Interviewer: The target is a putative OmpA/MotB protein from Betaproteobacteria.

Target sequence: MEPAPAPAPAPAPAPAPAPVPAPVPVSEKVTYSADAFFQFNKAVLQPAGKQSLDDLADKIKAVNLETVISTGYTDSFGSVAYNQKLSLRRAEAVKAYLVSKGIPADKIYIEGKGKTDFRVDPKSCKGTFKKQIECQAPNRRAVVEIVGSRTVTK

Starting binder: QSPREDEAEQLASIRSMERYFRQELRGASSGAAIAEIISIYAEPLADFREELAEIRRKIAEEERRRQ

Here is the predicted structure of the unmutated complex.
């Protein structure tokens, strides 16, 4: 009588799961933005705009600042050339204020975009000139963008 | 945009603002209402007219260079 065949070997155990890598520090890009609004035909910062910029300056101190971009805008009244100049003056007013709060001037870039990127469509503004000025208030602004980095542990 | 296009837009803005100013003055019923209307329009009109004069100087200078 021939002996019975040997049983098949047991399957190999499943490989152990790979170890979880230890957390490492990484540098993450951080961006912030704030708006400062202006009265009609003016480039003078208002108290609310100064408060927004003070809050932004505090956030800048918490990061490794790379750049600040101050971009001015206008409502629809006037020529492109006029509003290019006005929007640049608005961006400059923001830069001057941030410098006074200790932000390095050489990291602040300004631009004026005039009567572009409207937040309120000027064609939707009706009524008296005073009402049209009030209606376009959201267009009269400077937008401040902060780019920096901070280290986080994952 | 060209200086001629800037001139046309600036002039149109001035004309529009003058039309509104005249219309609001015609509807005003008191000296206080008139003073308020003047305070809204006077400085912007002066600024827009100054810009128009600057645009026109630029056009005249450009035309002299072509000759």
């Amino acid at each position: 009588m021939e002996p019975a065949p040997a049983p098949a070997p047991a399957p190999a155990p499943a490989p152990a799961p790979a170890p979880v890598p230890a957390p490492v520090p990484v540098s993450e890009k951080v961006t912030y933005s704030a708006d400062a609004f202006f009265q009609f035909n003016k480039a003078v910062l208002q108290p609310a705009g100064k408060q927004s910029l003070d809050d932004l300056a505090d956030k800048i101190k918490a990061v490794n600042l790379e750049t600040v971009i101050s971009t001015g805008y206008t409502d629809s009244f006037g020529s492109v050339a006029y509003n290019q100049k006005l929007s640049l003056r608005r961006a400059e007013a923001v830069k001057a204020y941030l410098v006074s709060k200790g932000i390095p001037a050489d990291k602040i870039y300004i631009e004026g975009k005039g009567k572009t990127d409207f937040r309120v469509d000027p064609k939707s503004c009706k009524g008296t000139f005073k009402k049209q000025i009030e209606c376009q208030a959201p267009n009269r602004r400077a937008v401040v963008e902060i780019v920096g980095s901070r280290t986080v542990t994952k | 945009q060209s200086p001629r296009e800037d001139e046309a837009e600036q002039l149109a803005s001035i004309r529009s603002m003058e039309r509104y100013f005249r219309q609001e003055l015609r509807g005003a019923s008191s000296g206080a209402a008139i003073a308020e209307i003047i305070s809204i329009y006077a400085e912007p009109l002066a600024d827009f007219r100054e810009e128009l004069a600057e645009i026109r100087r630029k056009i005249a200078e450009e035309e002299r260079r072509r000759q």

Designer: Every structure and effect here is computed rather than measured, and rests on how a predicted interface is rated.

Interviewer: What happens when the binder takes E9Y and E51F?

Designer: The modelled interface deteriorates sharply. E9, in binder helix 1, forms a salt bridge with target K115 and hydrogen-bonds to the target's V80 backbone. E51, in helix 2, pairs with target K85. Aromatic rings cannot replace those charges, which may be why the variant finds no reliable placement.

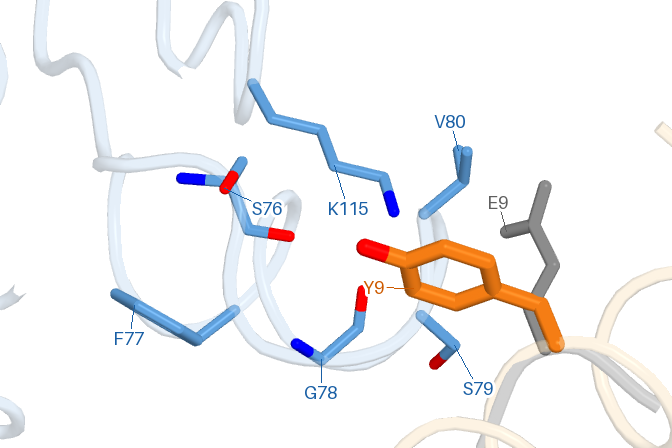
E9Y near target S79, V80 and K115, overlaid on the earlier pose, with the old side chain gray, the new one orange and target residues blue. Dashes in these pictures mark polar contacts in a single prediction; the text counts only contacts that most of the models share.

Interviewer: How about E9P, I40D, F48R and E54M?

Designer: That is a far poorer predicted binder, with no dependable pose. Originally I40 rests on target F129, F48 lies against target F77, G78 and Y82, and E54 pairs with target K85. Two hydrophobic side chains become charged, two salt-bridge partners disappear, and proline may disturb helix 1. Any of these could contribute.

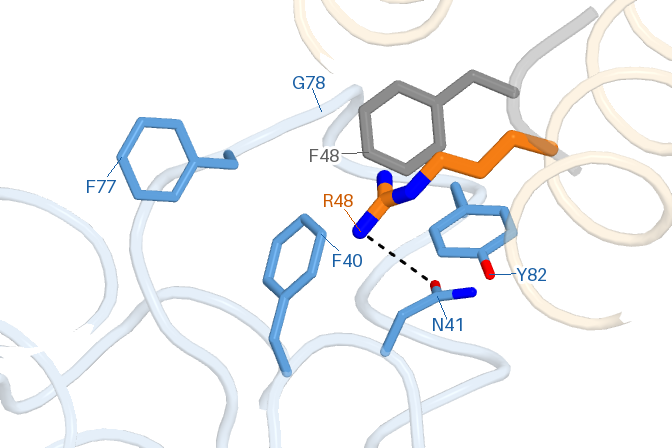
F48R beside target F77, G78 and Y82.

Interviewer: And E9M with Q10K?

Designer: The modelled interface gets much worse, and its geometry is uncertain. Besides removing E9's charge, this replaces Q10, which hydrogen-bonds to both the backbone and side chain of target S79. Lysine can donate hydrogen bonds but cannot accept them as glutamine does.

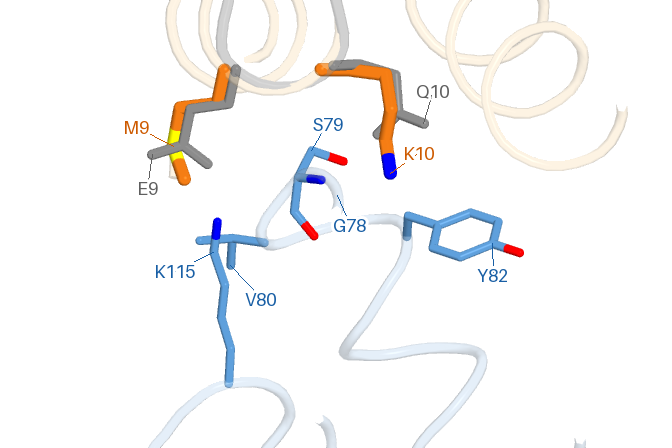
E9M and Q10K near target S79, V80 and K115, overlaid on the earlier pose.

Interviewer: What do E9N and F48D do?

Designer: They make a much poorer predicted binder, which the model cannot place with confidence. Asparagine is neutral and shorter than E9, so it is an unlikely partner for target K115. Aspartate puts a charge where F48's ring meets the target's aromatics.

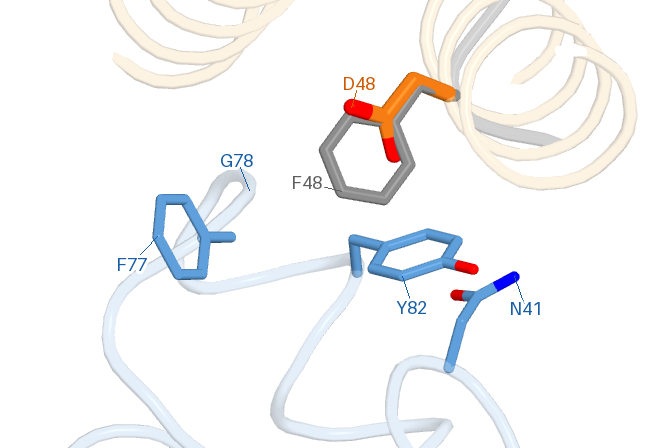
F48D near target F77, G78 and Y82, overlaid on the earlier pose.

Interviewer: The next round pairs Q10L with F48M.

Designer: The modelled interface deteriorates badly, leaving no trustworthy contacts to inspect. Leucine's side chain cannot hydrogen-bond to target S79. Methionine keeps position 48 hydrophobic but lacks a flat face for target F77 and Y82.

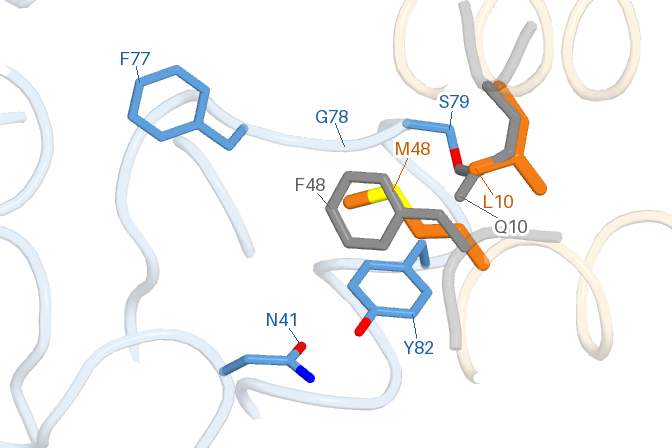
Q10L and F48M beside target F77, S79 and Y82.

Interviewer: What about Q10V and F48W?

Designer: This is a poorer predicted binder, though by a smaller margin. W48 keeps phenylalanine's contacts with target F77, G78 and Y82, while V10 only grazes target S79. Binder D47 and E51 gain hydrogen bonds, but D6 and S13 lose theirs to the target backbone at A81 and G78. I infer that an aromatic at 48 helps preserve the pose while helix 1 loosens.

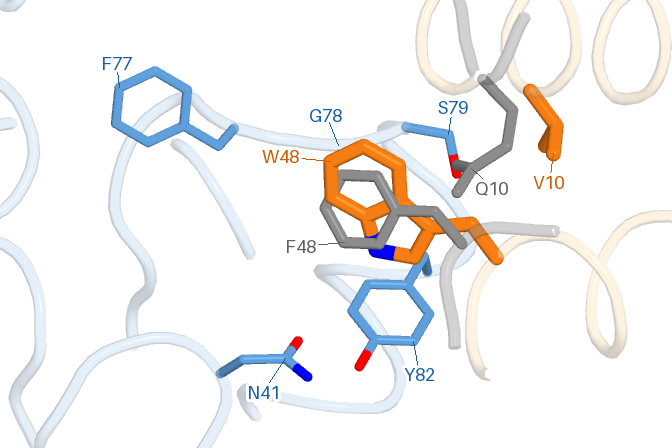
Q10V and F48W with target F77, G78, S79 and Y82.

Interviewer: How do Y20I and E54R fare?

Designer: The modelled interface suffers heavily, and no clear arrangement emerges. Y20, in helix 1, sits against target F129 and hydrogen-bonds to target Q132, a bond isoleucine cannot make. Arginine at 54 also turns an attraction to target K85 into a possible repulsion.

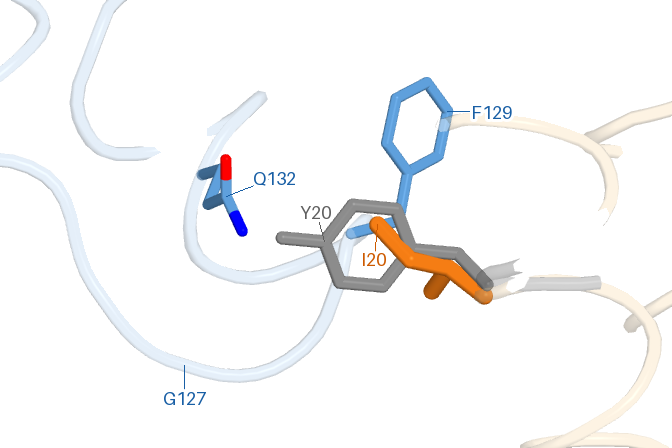
Y20I near target F129 and Q132.

Interviewer: Then come P3Y, I40N, E43F and F48M.

Designer: Together they give a far poorer predicted binder with an unresolved pose. P3 has no steady target contact to lose. The other mutations remove I40's hydrophobic surface beside target F129, E43's salt bridge partnership with target K42, and F48's ring. Their effects cannot be separated.

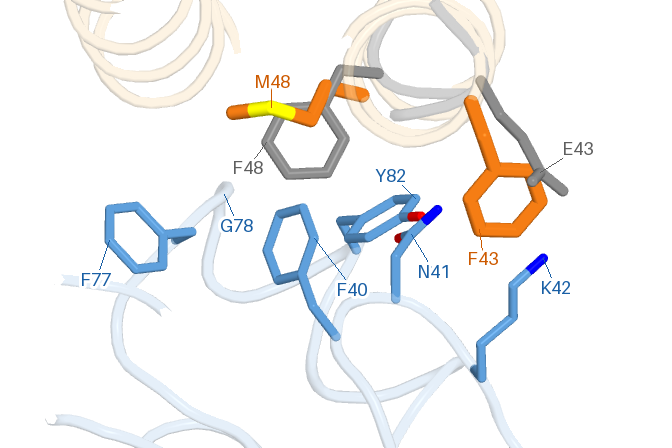
E43F and F48M near target K42, F77 and Y82, overlaid on the earlier pose.

Interviewer: What of Q10M and I55W?

Designer: The modelled interface deteriorates steeply, and the docking is unreliable. Methionine resembles glutamine in length but lacks the amide that bonds to target S79. I55, in helix 2, just brushes that serine, so a bulky tryptophan might crowd the same spot.

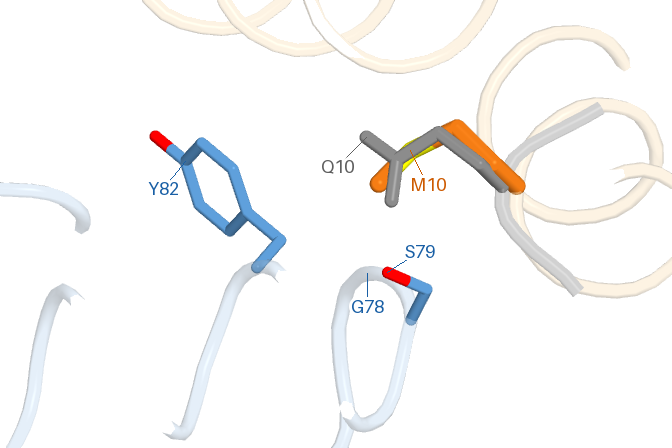
Q10M beside target G78, S79 and Y82.

Interviewer: And P44F with E51A?

Designer: The predicted binder is much poorer and has no settled position. P44 nestles against target F40, where a larger ring may not fit. Alanine at 51 cannot pair with target K85 and offers little surface to target Y82.

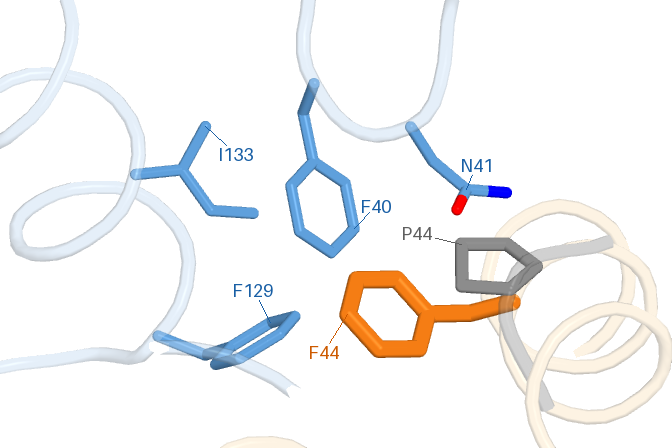
P44F near target F40 and N41, overlaid on the earlier pose.

Interviewer: How does the binder respond to D6Y, E9M, Y20F and E51P?

Designer: Its modelled interface is far worse, with no credible pose. The mutations remove D6's carboxylate near the target's A81 backbone, the charges facing target K115 and K85, and the hydroxyl near target Q132. Proline may also distort helix 2, so this says little about Y20F itself.

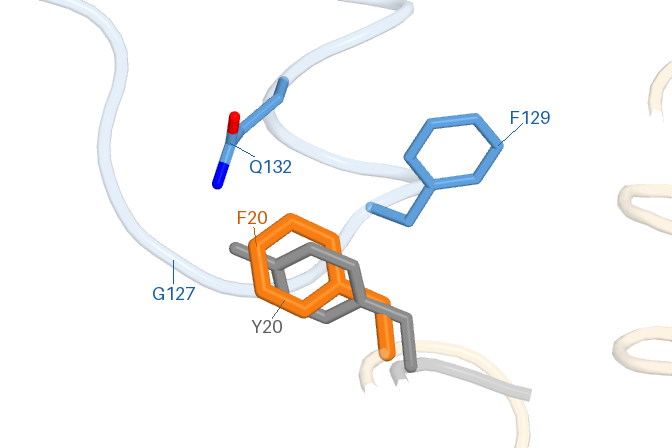
Y20F beside target F129 and Q132.

Interviewer: What about Y20L and E43L?

Designer: Another large deterioration in the modelled interface, again without a convincing placement. Leucine could still touch target F129, but neither new side chain can keep the old polar link, to target Q132 or K42. The starting design remains the running best.

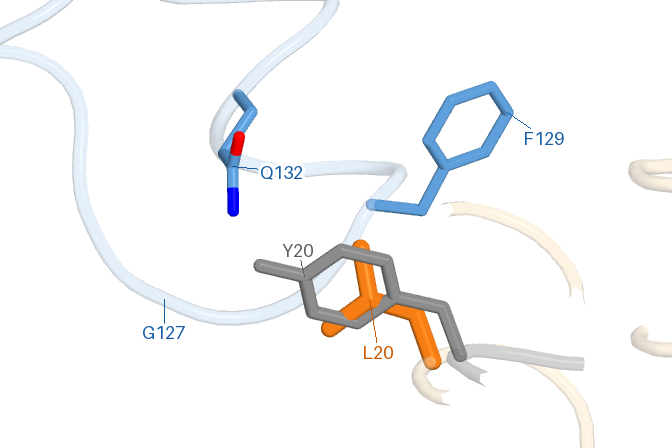
Y20L near target F129 and Q132.

Interviewer: The next mutations are M17I and Q23R.

Designer: They yield a poorer predicted binder. In helix 1, I17 contacts target F129 just as methionine does, and position 23 has no lasting target contact either way. D6 loses its hydrogen bond to the target's A81 backbone, but the contacts at the mutated sites don't explain the decline.

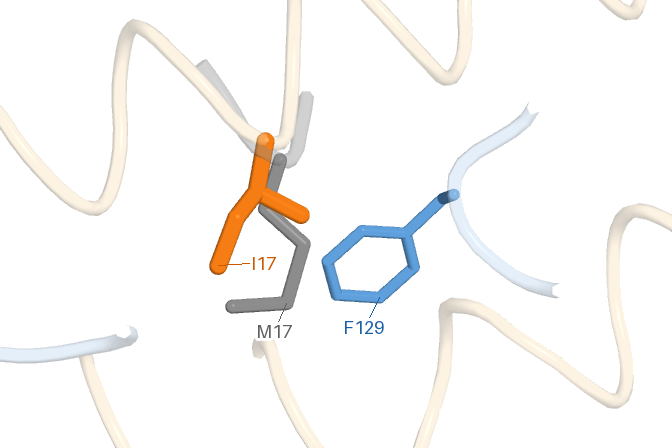
M17I beside target F129.

Interviewer: What comes of Y20D and A42G?

Designer: The modelled interface improves, and this becomes the running best. D20 still touches target F129 and trades the hydrogen bond to target Q132 for one to F129's backbone. F129 lies at the start of a target helix, where exposed backbone NH groups generally suit a carboxylate. Binder Q10 gains contact with target Y82, while binder Y41 loses F129. Position 42 has no steady target contact, but glycine could alter helix 2, so neither mutation gets sole credit.

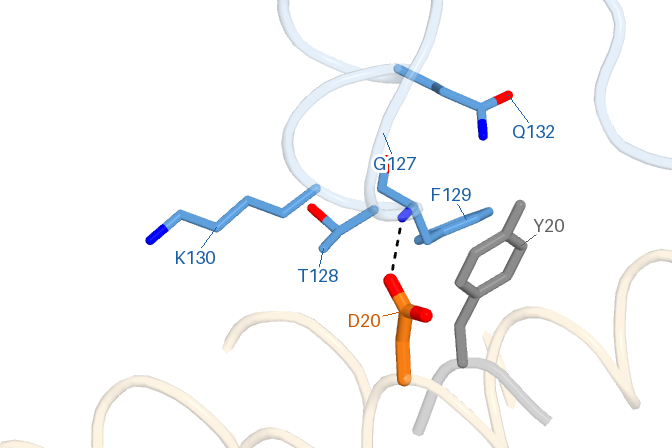
Y20D with target F129, K130 and Q132.

Interviewer: On that design, what do S13T and S16I do?

Designer: They make a better predicted binder, and both are carried forward. T13 keeps serine's hydrogen bond to the target's G78 backbone and adds contact with target F77. S16 only skims target F129, whereas I16 lies against it. Both helix 1 mutations add nonpolar surface beside an aromatic ring, which plausibly explains the gain.

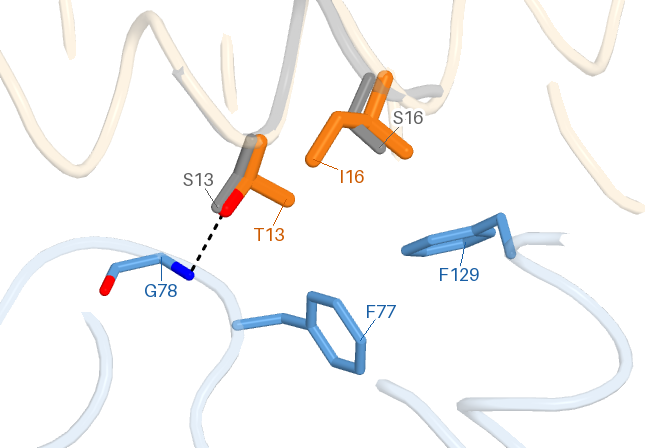
S13T and S16I with target F77, G78 and F129.

Interviewer: Next are M17A, D20Y, Q23R and I40E.

Designer: The modelled interface improves, giving a new running best. M17 by now touches target F40 and F129, and alanine keeps only F129. The restored Y20 gives up the backbone hydrogen bond but rests on target F129 and K130. R23 and E40 replace residues without steady target contacts, and merely graze target T128 and F40, respectively. Binder T13 gains packing on target G78, while F48 leaves target F77 and G78. A smaller residue at 17 may let the helices resettle, but no mutation is isolated.

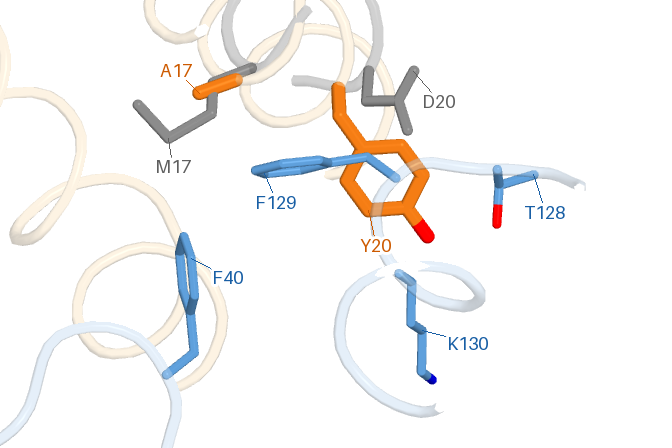
M17A and D20Y with target F40, F129 and K130.

Interviewer: What happens with D6R and E40D?

Designer: The result is a far poorer predicted binder that the model cannot position reliably. In the running best, D6 hydrogen-bonds to the backbone of target V80 and A81, at the start of another helix. Arginine's side chain cannot accept such bonds and reverses the charge. That seems likelier to matter than shortening E40, which hardly reaches the target.

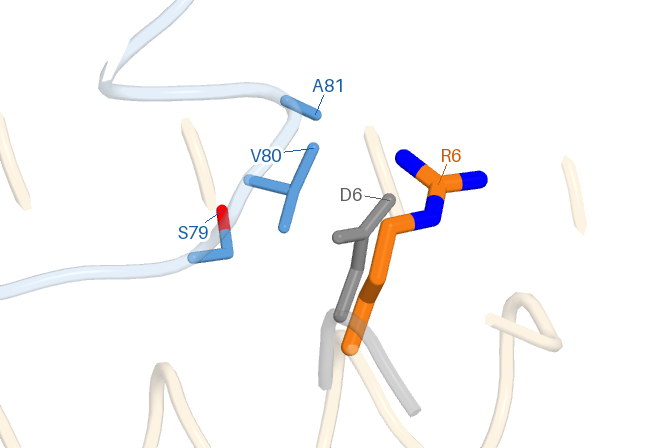
D6R near target S79, V80 and A81, overlaid on the earlier pose.

Interviewer: And T13M with Y20V?

Designer: The modelled interface deteriorates greatly, and the pose becomes uncertain. Methionine is longer than T13 and lacks its hydroxyl, so it may fit poorly against target F77 and G78. Valine offers much less surface than tyrosine to target F129 and K130.

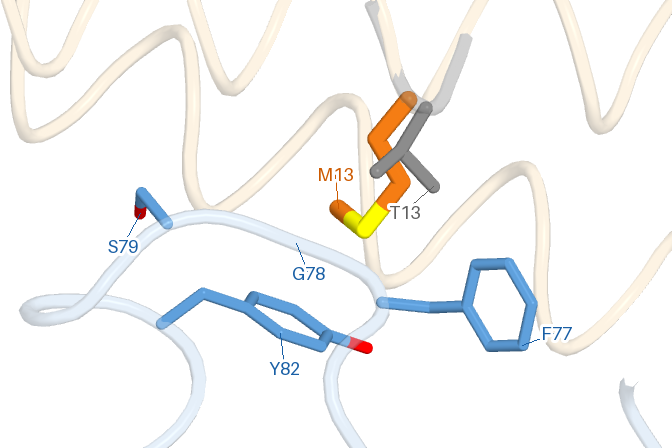
T13M near target F77 and G78, overlaid on the earlier pose.

Interviewer: Which design is best overall?

Designer: The one carrying S13T, S16I, M17A, Q23R, I40E and A42G, with position 20 back to tyrosine. It is a far better predicted binder than the start, and its modelled interface is confident.

Final binder: QSPREDEAEQLATIRIAERYFRRELRGASSGAAIAEIISEYGEPLADFREELAEIRRKIAEEERRRQ

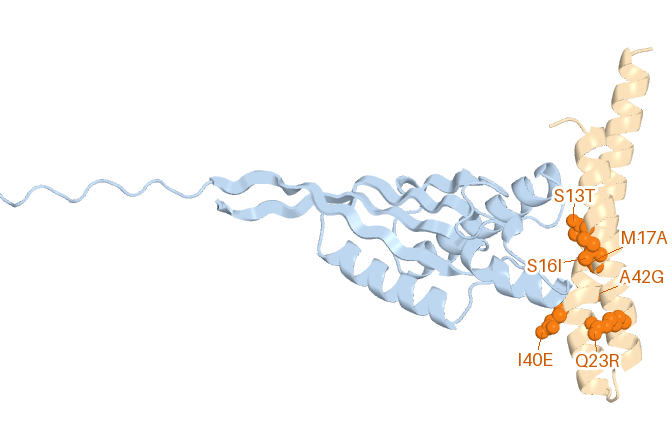
The final complex, with the target pale blue, the binder pale orange and side chains that differ from the start as orange spheres.

Interviewer: So what does this target want from a binder?

Designer: The predictions favor polar partners for the target's stretch from G78 to A81: aspartate at binder position 6, glutamate at 9, glutamine at 10, and threonine at 13, which also touches target F77. They favor acids facing the target's lysines, with E9 at K115, and E51 and E54 at K85.

Around target F129, they favor nonpolar packing from binder I16, a small A17 and Y41, with tyrosine or, in one setting, aspartate at 20. Target F40, N41 and Y82 suit the binder's compact P44, hydrogen-bonding D47 and aromatic F48.

They disfavor removing those acids or the amide at 10, losing the ring at 48, and putting aliphatic side chains at 20. Since the mutations always come in groups, these are patterns across variants, and no single substitution's effect is established.